Designing a nanobody against a SLAP domain-containing protein

The target is a SLAP domain-containing protein from Bacillaceae, possibly a single domain of it: MQKLIFHPKWDKTISIKDRKLIELCFAEAAVMENQPIEFTPLWHARNHKQELLVTAIVHNTSKQPFSFHERKISYHDRAGKAAEHQFSIKSLIIEPHTSMPWTFIFPLNTIIKGPLHENAKLEI

The starting nanobody, numbered sequentially rather than by an antibody scheme: EVQLVESGGGLVQAGGSLGLSCSASGLTISGYVMGWYRQAPGKQREFVARIKPDGDIRYADTVKGRFTISRDNAKNTVYLQMNSLKPEDTAVYYCSSYNSKRDLYWGQGTLVTVSS

The predicted pose of the binder on its target:
């Protein structure tokens, strides 16, 4: 059975509203079994450095833990690929059959086009 | 102020049908993921169906083939057609809306009672 788990840093700081939204999106997610990583996009933002912050539920439906070591992730919308960046996230290990929310930060120089954010997807 | 108002609930016999509506004000539903959830007495709220802005639809396994979600953007209204109703479908049904900007809204709910 797939489980929704919050990383300890998220669990300490997340608002009740955001937690409920993530739980709702998790309940709605259609994930394929035995896949290493799939994403359910949640929301996006820009920070003061104009970096693109993409928050998503990361689903590991496989039997193996998954770690982010030099993993290329791309952000797509209706107009195609909008950003792409290589991530190494030492603190994030997604256990088997576990889904976890996470924010991926795309530096400004990795943004190909001003994102439209419609039909947004993350691909690994 | 955003409001989601469900209507169409009532008492129906098992095997029957019922159509629910959710009228939205203060938001334009075409930009939101619109959904239906339900909560039976003593149970947690559970997912029923949702429709995304691009038209992508998902149902809970327990209602697939019996329930149909749809929307009318011109009327700013989302529908849930419920067919082949069972006593276990008895619950308060809630309309939901959310988008990628963390806006999340709920309706007050409408009661559906399916008699055996």
């Amino acid at each position: 059975m797939q489980k929704l788990i919050f990383h300890p840093k998220w669990d300490k700081t997340i608002s009740i509203k955001d937690r409920k939204l993530i739980e709702l999106c998790f309940a709605e997610a259609a994930v394929m079994e035995n896949q290493p990583i799939e994403f359910t996009p949640l929301w996006h933002a820009r920070n003061h450095k104009q970096e693109l912050l993409v928050t998503a539920i990361v689903h590991n439906t496989s039997k193996q833990p998954f770690s982010f070591h030099e993993r290329k992730i791309s952000y797509h919308d209706r107009a195609g690929k909008a950003a792409e960046h290589q991530f190494s996230i030492k603190s994030l290990i997604i256990e088997p059959h576990t889904s976890m929310p996470w924010t991926f930060i795309f530096p400004l120089n990795t943004i190909i086009k001003g994102p439209l954010h419609e039909n947004a997807k993350l691909e690994i | 102020e955003v409001q989601l108002v469900e209507s169409g609930g009532g008492l129906v016999q098992a095997g029957g049908s019922l159509g629910l509506s959710c009228s939205a004000s203060g938001l334009t539903i075409s930009g939101y993921v619109m959904g239906w959830y339900r909560q039976a007495p003593g149970k947690q709220r559970e997912f029923v169906a949702r429709i995304k802005p691009d038209g992508d639809i998902r149902y809970a396994d327990t209602v697939k083939g019996r329930f149909t979600i749809s929307r009318d953007n011109a009327k700013n209204t989302v529908y849930l057609q419920m067919n082949s109703l069972k006593p276990e479908d008895t619950a308060v049904y809630y309309c939901s809306s959310y988008n990628s900007k963390r806006d999340l809204y709920w309706g007050q709910g409408t009661l559906v009672t399916v008699s055996s």

All structures and binding effects here are computed predictions, not laboratory measurements.

How does predicted binding shift, if at all, with Arg58→Trp + Lys101→Arg? It shifts far downward. In the starting design, the binder's Arg58 in CDR2 hydrogen-bonds to the backbone of the target's Glu28 and Ala29 and lies against both and Ala30. Lys101 in CDR3 makes no lasting contact. The variant has no reliable pose, and neither edit can yet be singled out. The starting design remains the incumbent, the best so far.

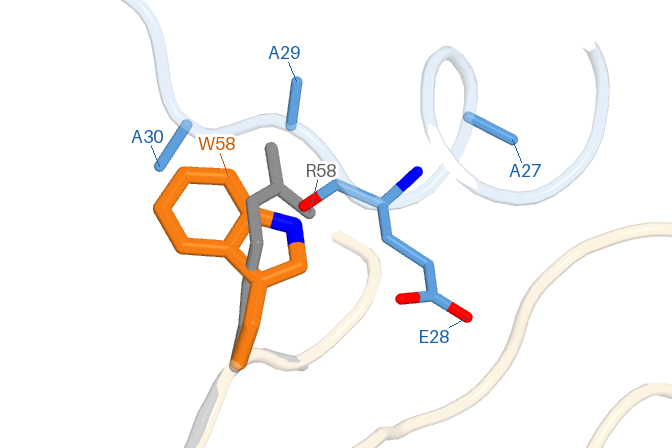
Arg58→Trp overlaid on the incumbent's pose near target Glu28, Ala29 and Ala30, with the old side chain gray, the new one orange and the target's residues blue. The close-ups each come from a single predicted structure, whose polar contacts are dashed; the text counts only contacts that most of the models share.

Is Arg58→Trp alone predicted to outperform the incumbent? No, it underperforms badly, again without a dependable pose. This edit is therefore enough to upset the starting design, possibly because tryptophan cannot reproduce arginine's backbone hydrogen bonds.

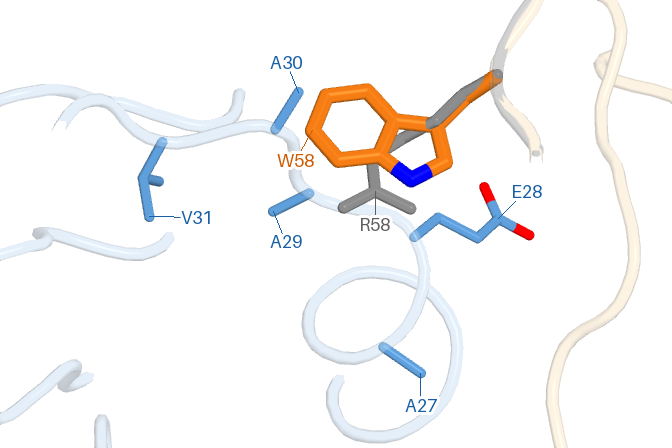
Arg58→Trp overlaid on the incumbent's pose, beside target Ala27 through Val31.

Would you expect Arg58→Tyr + Ser100→Ala to loosen the binder's hold? Yes, the predicted hold loosens greatly, and no clear pose emerges. Ser100 in CDR3 only grazes the target's Leu42, Trp43 and His44, so losing Arg58's contacts is the likelier cause, though the pair leaves that unproven.

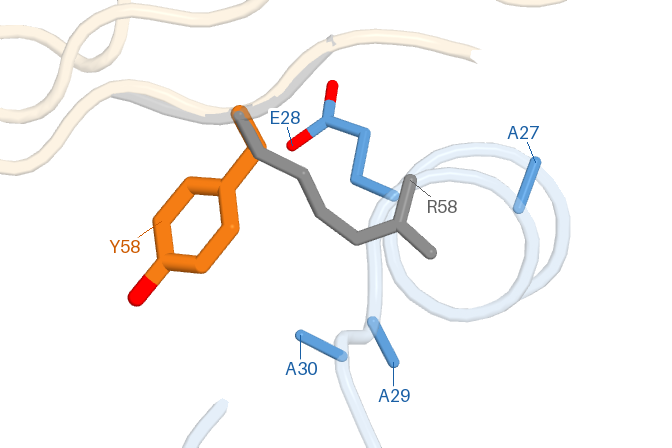
Arg58→Tyr overlaid on the incumbent's pose, beside target Glu28, Ala29 and Ala30.

Is Ser100→Tyr a gain, a loss or neutral for predicted binding? A loss. The ring rests against the target's His44, which serine hardly reached, and the binder's Arg102 picks up packing against the target's Asp18. These added contacts do not explain the decline.

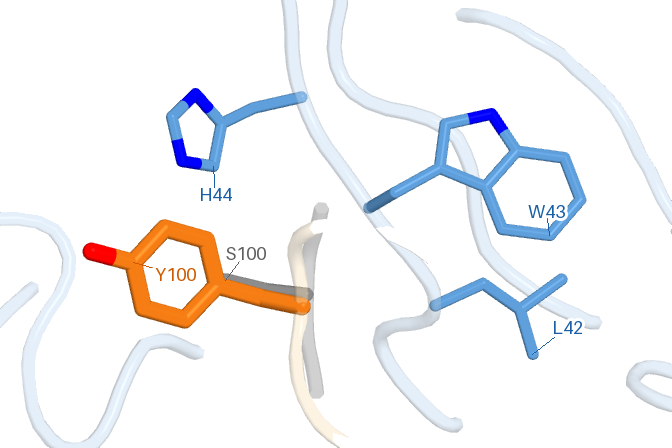
Ser100→Tyr beside target Leu42, Trp43 and His44.

With Asp54→His + Leu104→Tyr, would the modelled complex be more or less stable? Much less stable. Asp54 in CDR2 only brushes the target's Asn119, while Leu104 in CDR3 makes a hydrophobic contact with Leu21 on a target helix. The variant cannot be placed with confidence, and the blame cannot be divided.

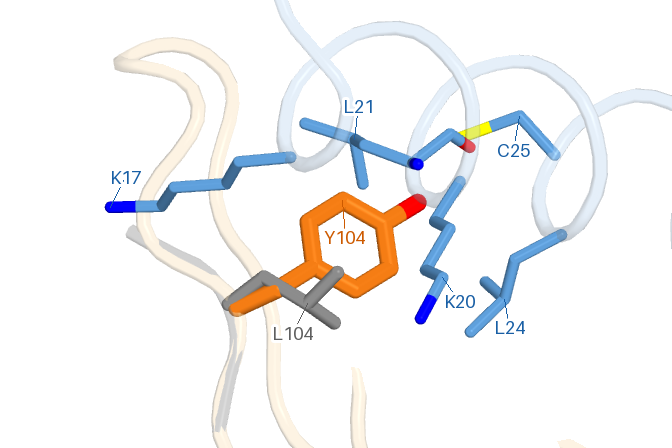
Leu104→Tyr overlaid on the incumbent's pose, near target Lys17, Leu21 and Leu24.

Does Arg58→Tyr + Arg102→His weaken the predicted interaction? Yes, severely. Arg102 in CDR3 forms a salt bridge with the target's Asp18, lies against Trp43 and hydrogen-bonds through its backbone to Lys17. Histidine is shorter and mostly uncharged, so it probably cannot keep the bridge, but Arg58's contacts are given up too. No convincing pose remains.

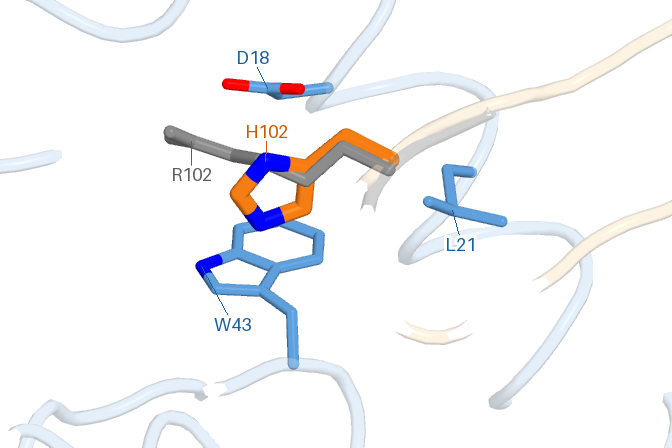
Arg102→His overlaid on the incumbent's pose, beside target Asp18, Leu21 and Trp43.

Which way does predicted binding move with Ser96→Thr + Tyr98→Phe? Sharply downward, leaving the pose uncertain. Both binder positions are in CDR3. Ser96 scarcely meets the target's Leu24, whereas Tyr98 nestles against Leu21, Leu24, Cys25 and Glu28 and hydrogen-bonds to Glu28. Threonine adds a methyl group and phenylalanine removes a hydroxyl, and either could matter.

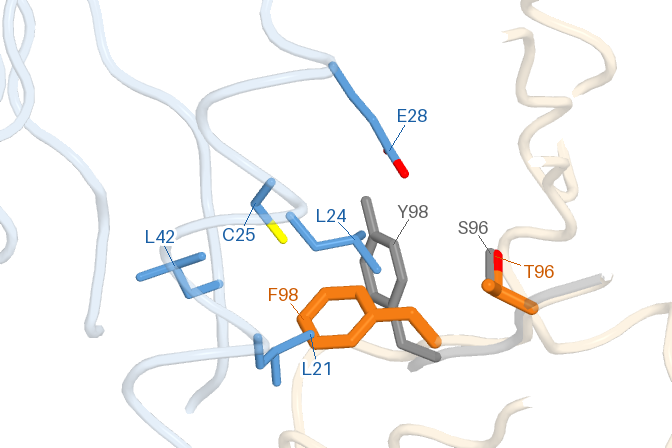
Ser96→Thr + Tyr98→Phe overlaid on the incumbent's pose, near target Leu21, Leu24, Cys25 and Glu28.

Does Tyr98→Phe by itself beat the incumbent in predicted binding? No, it falls far short and has no trustworthy pose. Only the hydroxyl is gone, which suggests that the binder needs a hydrogen bond from this position to the target's Glu28 as well as a ring for packing.

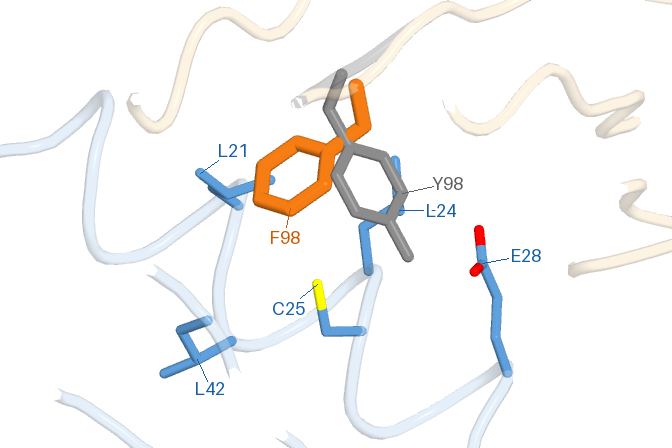
Tyr98→Phe overlaid on the incumbent's pose, near target Leu21, Leu24, Cys25 and Glu28.

Should Arg50→Phe be expected to loosen the binder's grip? Yes, the modelled grip loosens drastically. Arg50 in CDR2 lies against the target's Glu28 and forms a salt bridge with it. Phenylalanine offers that carboxylate neither a charge nor a hydrogen bond, which may be why no firm pose is found.

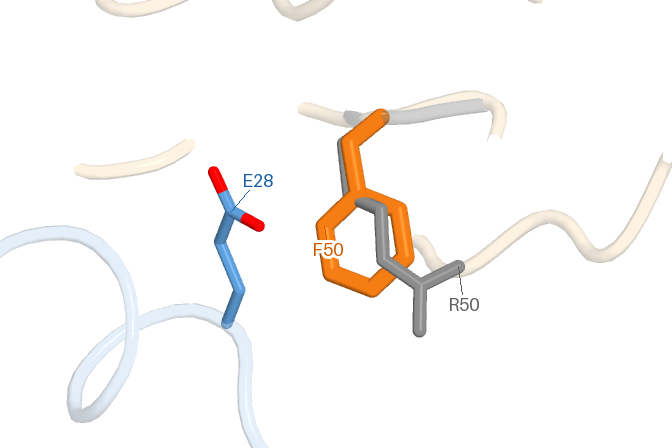
Arg50→Phe overlaid on the incumbent's pose, beside target Glu28.

Does Arg102→Tyr count as a predicted gain, a loss or neither? A large loss, with no settled pose. A ring might in principle suit the target's Trp43, but tyrosine lacks the positive charge that pairs with Asp18.

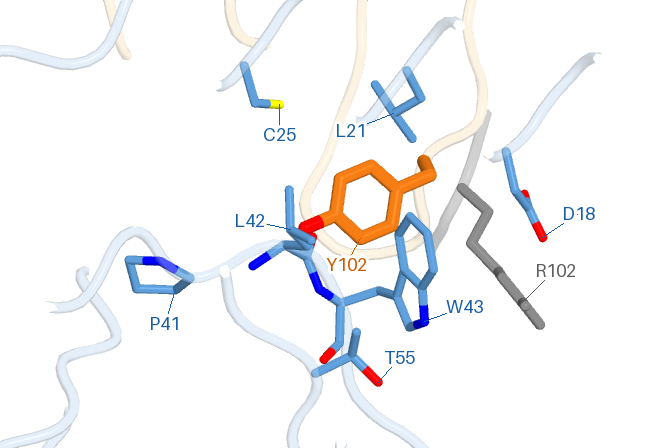
Arg102→Tyr overlaid on the incumbent's pose, near target Asp18, Leu21 and Trp43.

If Arg102→Trp goes in, is the computed complex more or less stable? Far less stable, and the pose is again unresolved. A larger aromatic surface apparently cannot make up for the salt bridge to the target's Asp18. None of the edits so far is carried forward.

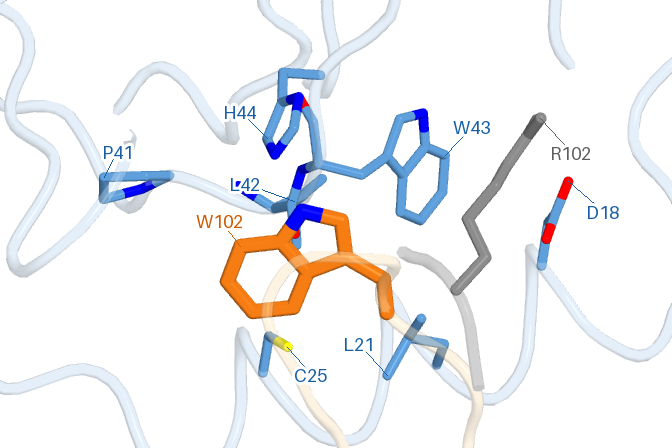
Arg102→Trp overlaid on the incumbent's pose, near target Asp18, Trp43 and His44.

Is Ser100→Asn predicted to weaken the interaction? No, the interaction tightens. Where serine only skimmed a target strand, asparagine settles against its His44. Tyrosine reached that residue too and fared worse, so the advantage may lie in a compact polar side chain that fits the available space. This design becomes the incumbent.

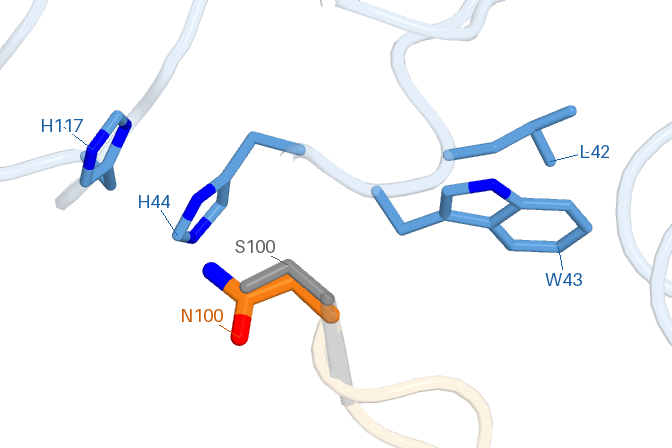
Ser100→Asn beside target Leu42, Trp43, His44 and His117.

What happens to predicted binding with Asn100→Arg? It drops steeply. Asparagine's contact with the target's His44 gives way to a model with no reliable pose. Arginine may be too long for this spot, or its charge may be unwelcome.

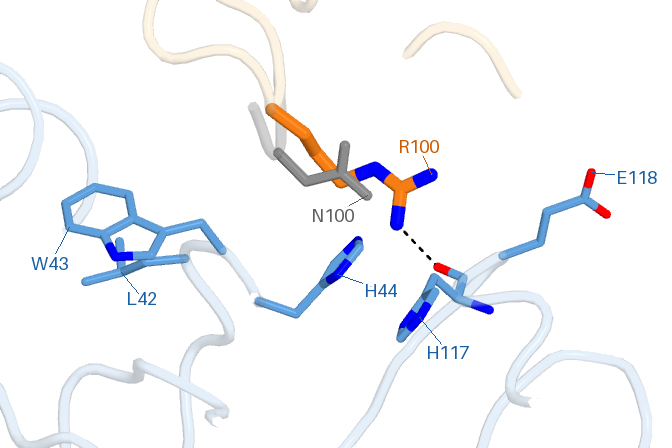
Asn100→Arg near target His44, His117 and Glu118.

Does the Asn100→Leu design come out ahead of the incumbent in the predictions? No, it lands far behind. Leucine packs against the target's Leu42 instead of His44. The binder's Arg102 gains packing with Asp18 and Leu21, while its framework Tyr37 loses packing with Glu28. Since leucine is about the size of asparagine, polarity seems to matter here as well as size.

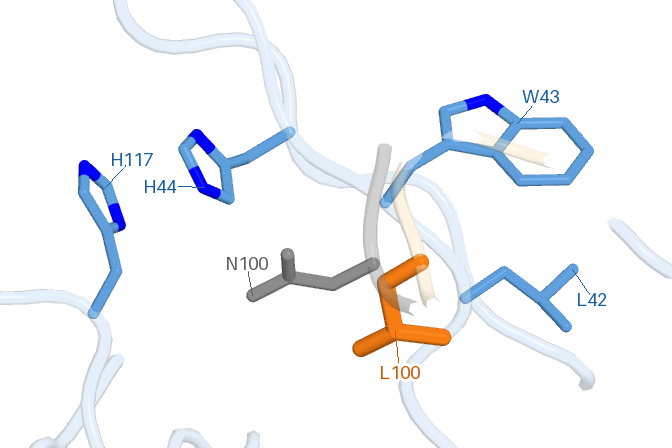
Asn100→Leu beside target Leu42, Trp43 and His44.

Would Tyr98→Asn + Arg102→Tyr be expected to slacken the binder's hold? Yes, the predicted hold slackens greatly, with no credible pose. The pair removes both the ring against the target's Leu21 and Leu24 and the charge facing Asp18. Arg102→Tyr was already damaging alone, so this says little about asparagine at 98. The incumbent still differs from the start only by Asn100.

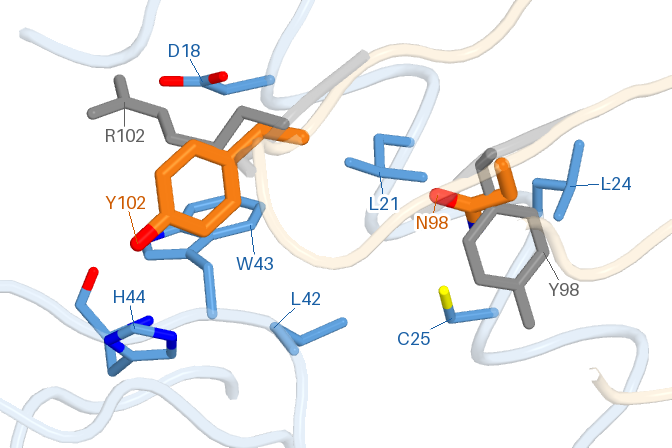
Tyr98→Asn + Arg102→Tyr overlaid on the incumbent's pose, near target Asp18, Leu21, Leu24 and Trp43.

Is Arg58→Trp + Tyr98→His a gain, a loss or neutral in predicted binding? A gain. Trp58 rests on the target's Ala30, giving up arginine's other contacts. His98 no longer packs against Cys25 or Glu28, but it still covers Leu21 and Leu24 and keeps the hydrogen bond to Glu28 that phenylalanine cannot make. The binder's Arg50 gains a hydrogen bond to Glu28's backbone, perhaps replacing one that Arg58 supplied.

Arg58→Trp alone did great harm in the starting design, so its effect seems to depend on His98, Asn100 or both. Neither new edit can take the credit alone. Both are carried into the new incumbent.

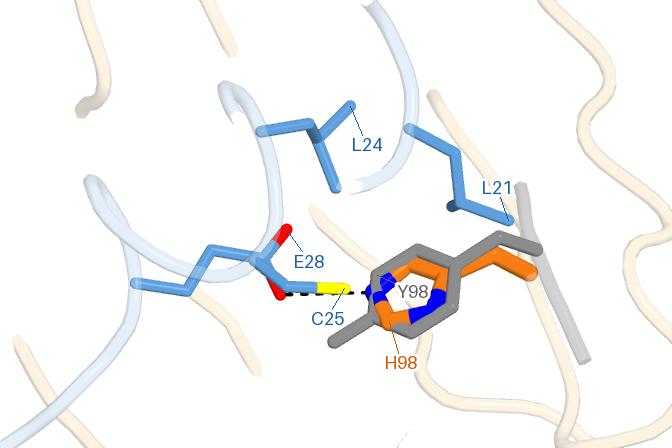
Tyr98→His beside target Leu21, Leu24, Cys25 and Glu28.

Would Leu104→Tyr make the predicted complex more or less stable? Less stable. Tyrosine keeps leucine's contact with the target's Leu21 and reaches Lys17, and the binder's Arg102 also gains packing with Leu21. The contacts offer no clear reason for the setback, and Leu104 stays.

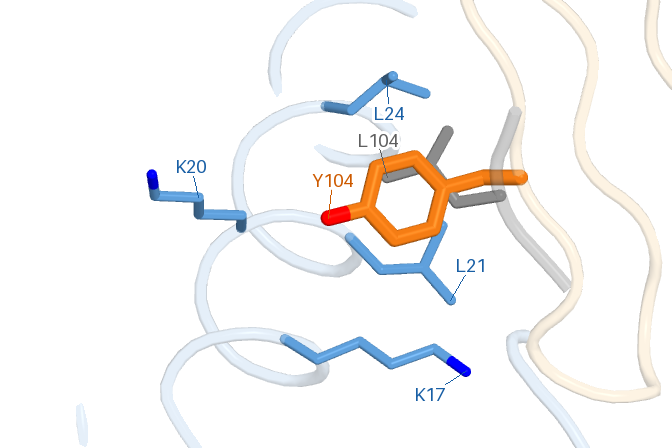
Leu104→Tyr beside target Lys17, Lys20, Leu21 and Leu24.

The best design overall carries Arg58→Trp + Tyr98→His + Ser100→Asn. It has a confidently modelled interface and is predicted to bind far better than the start: EVQLVESGGGLVQAGGSLGLSCSASGLTISGYVMGWYRQAPGKQREFVARIKPDGDIWYADTVKGRFTISRDNAKNTVYLQMNSLKPEDTAVYYCSSHNNKRDLYWGQGTLVTVSS

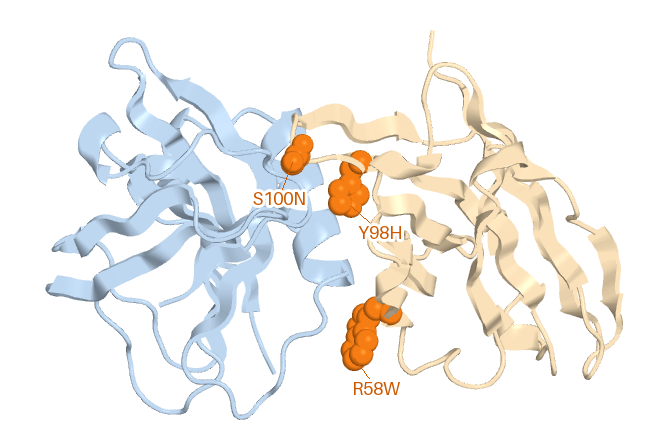
The final complex, with the target pale blue, the binder pale orange and the side chains that differ from the start as orange spheres.

What, then, does this target want from a binder? The predictions favor polar partners around the target's Glu28, supplied by the binder's Tyr37, Arg50 and a hydrogen-bonding ring at 98, with Phe47 packed against Ala27 and Glu28. They favor hydrophobic cover for the same helix, with Leu104 and His98 on the target's Leu21, and Tyr37, His98 and Trp106 on its Leu24. The framework residues among these were never varied, so their importance is inferred from contacts alone.

Binder position 102 does best as arginine, pairing with the target's Asp18 and lying on Trp43. Position 100 prefers compact, polar asparagine, which in the final model touches the target's His44 and hydrogen-bonds to the backbone of His117. Tryptophan at 58, over the target's Ala30, is favored only in company with His98 and Asn100.

The predictions argue against phenylalanine at 50 or 98, aromatics at 102, tyrosine, arginine or leucine at 100, and tyrosine at 104. Several of these add contacts yet lower predicted binding, so touching more of the target is not enough.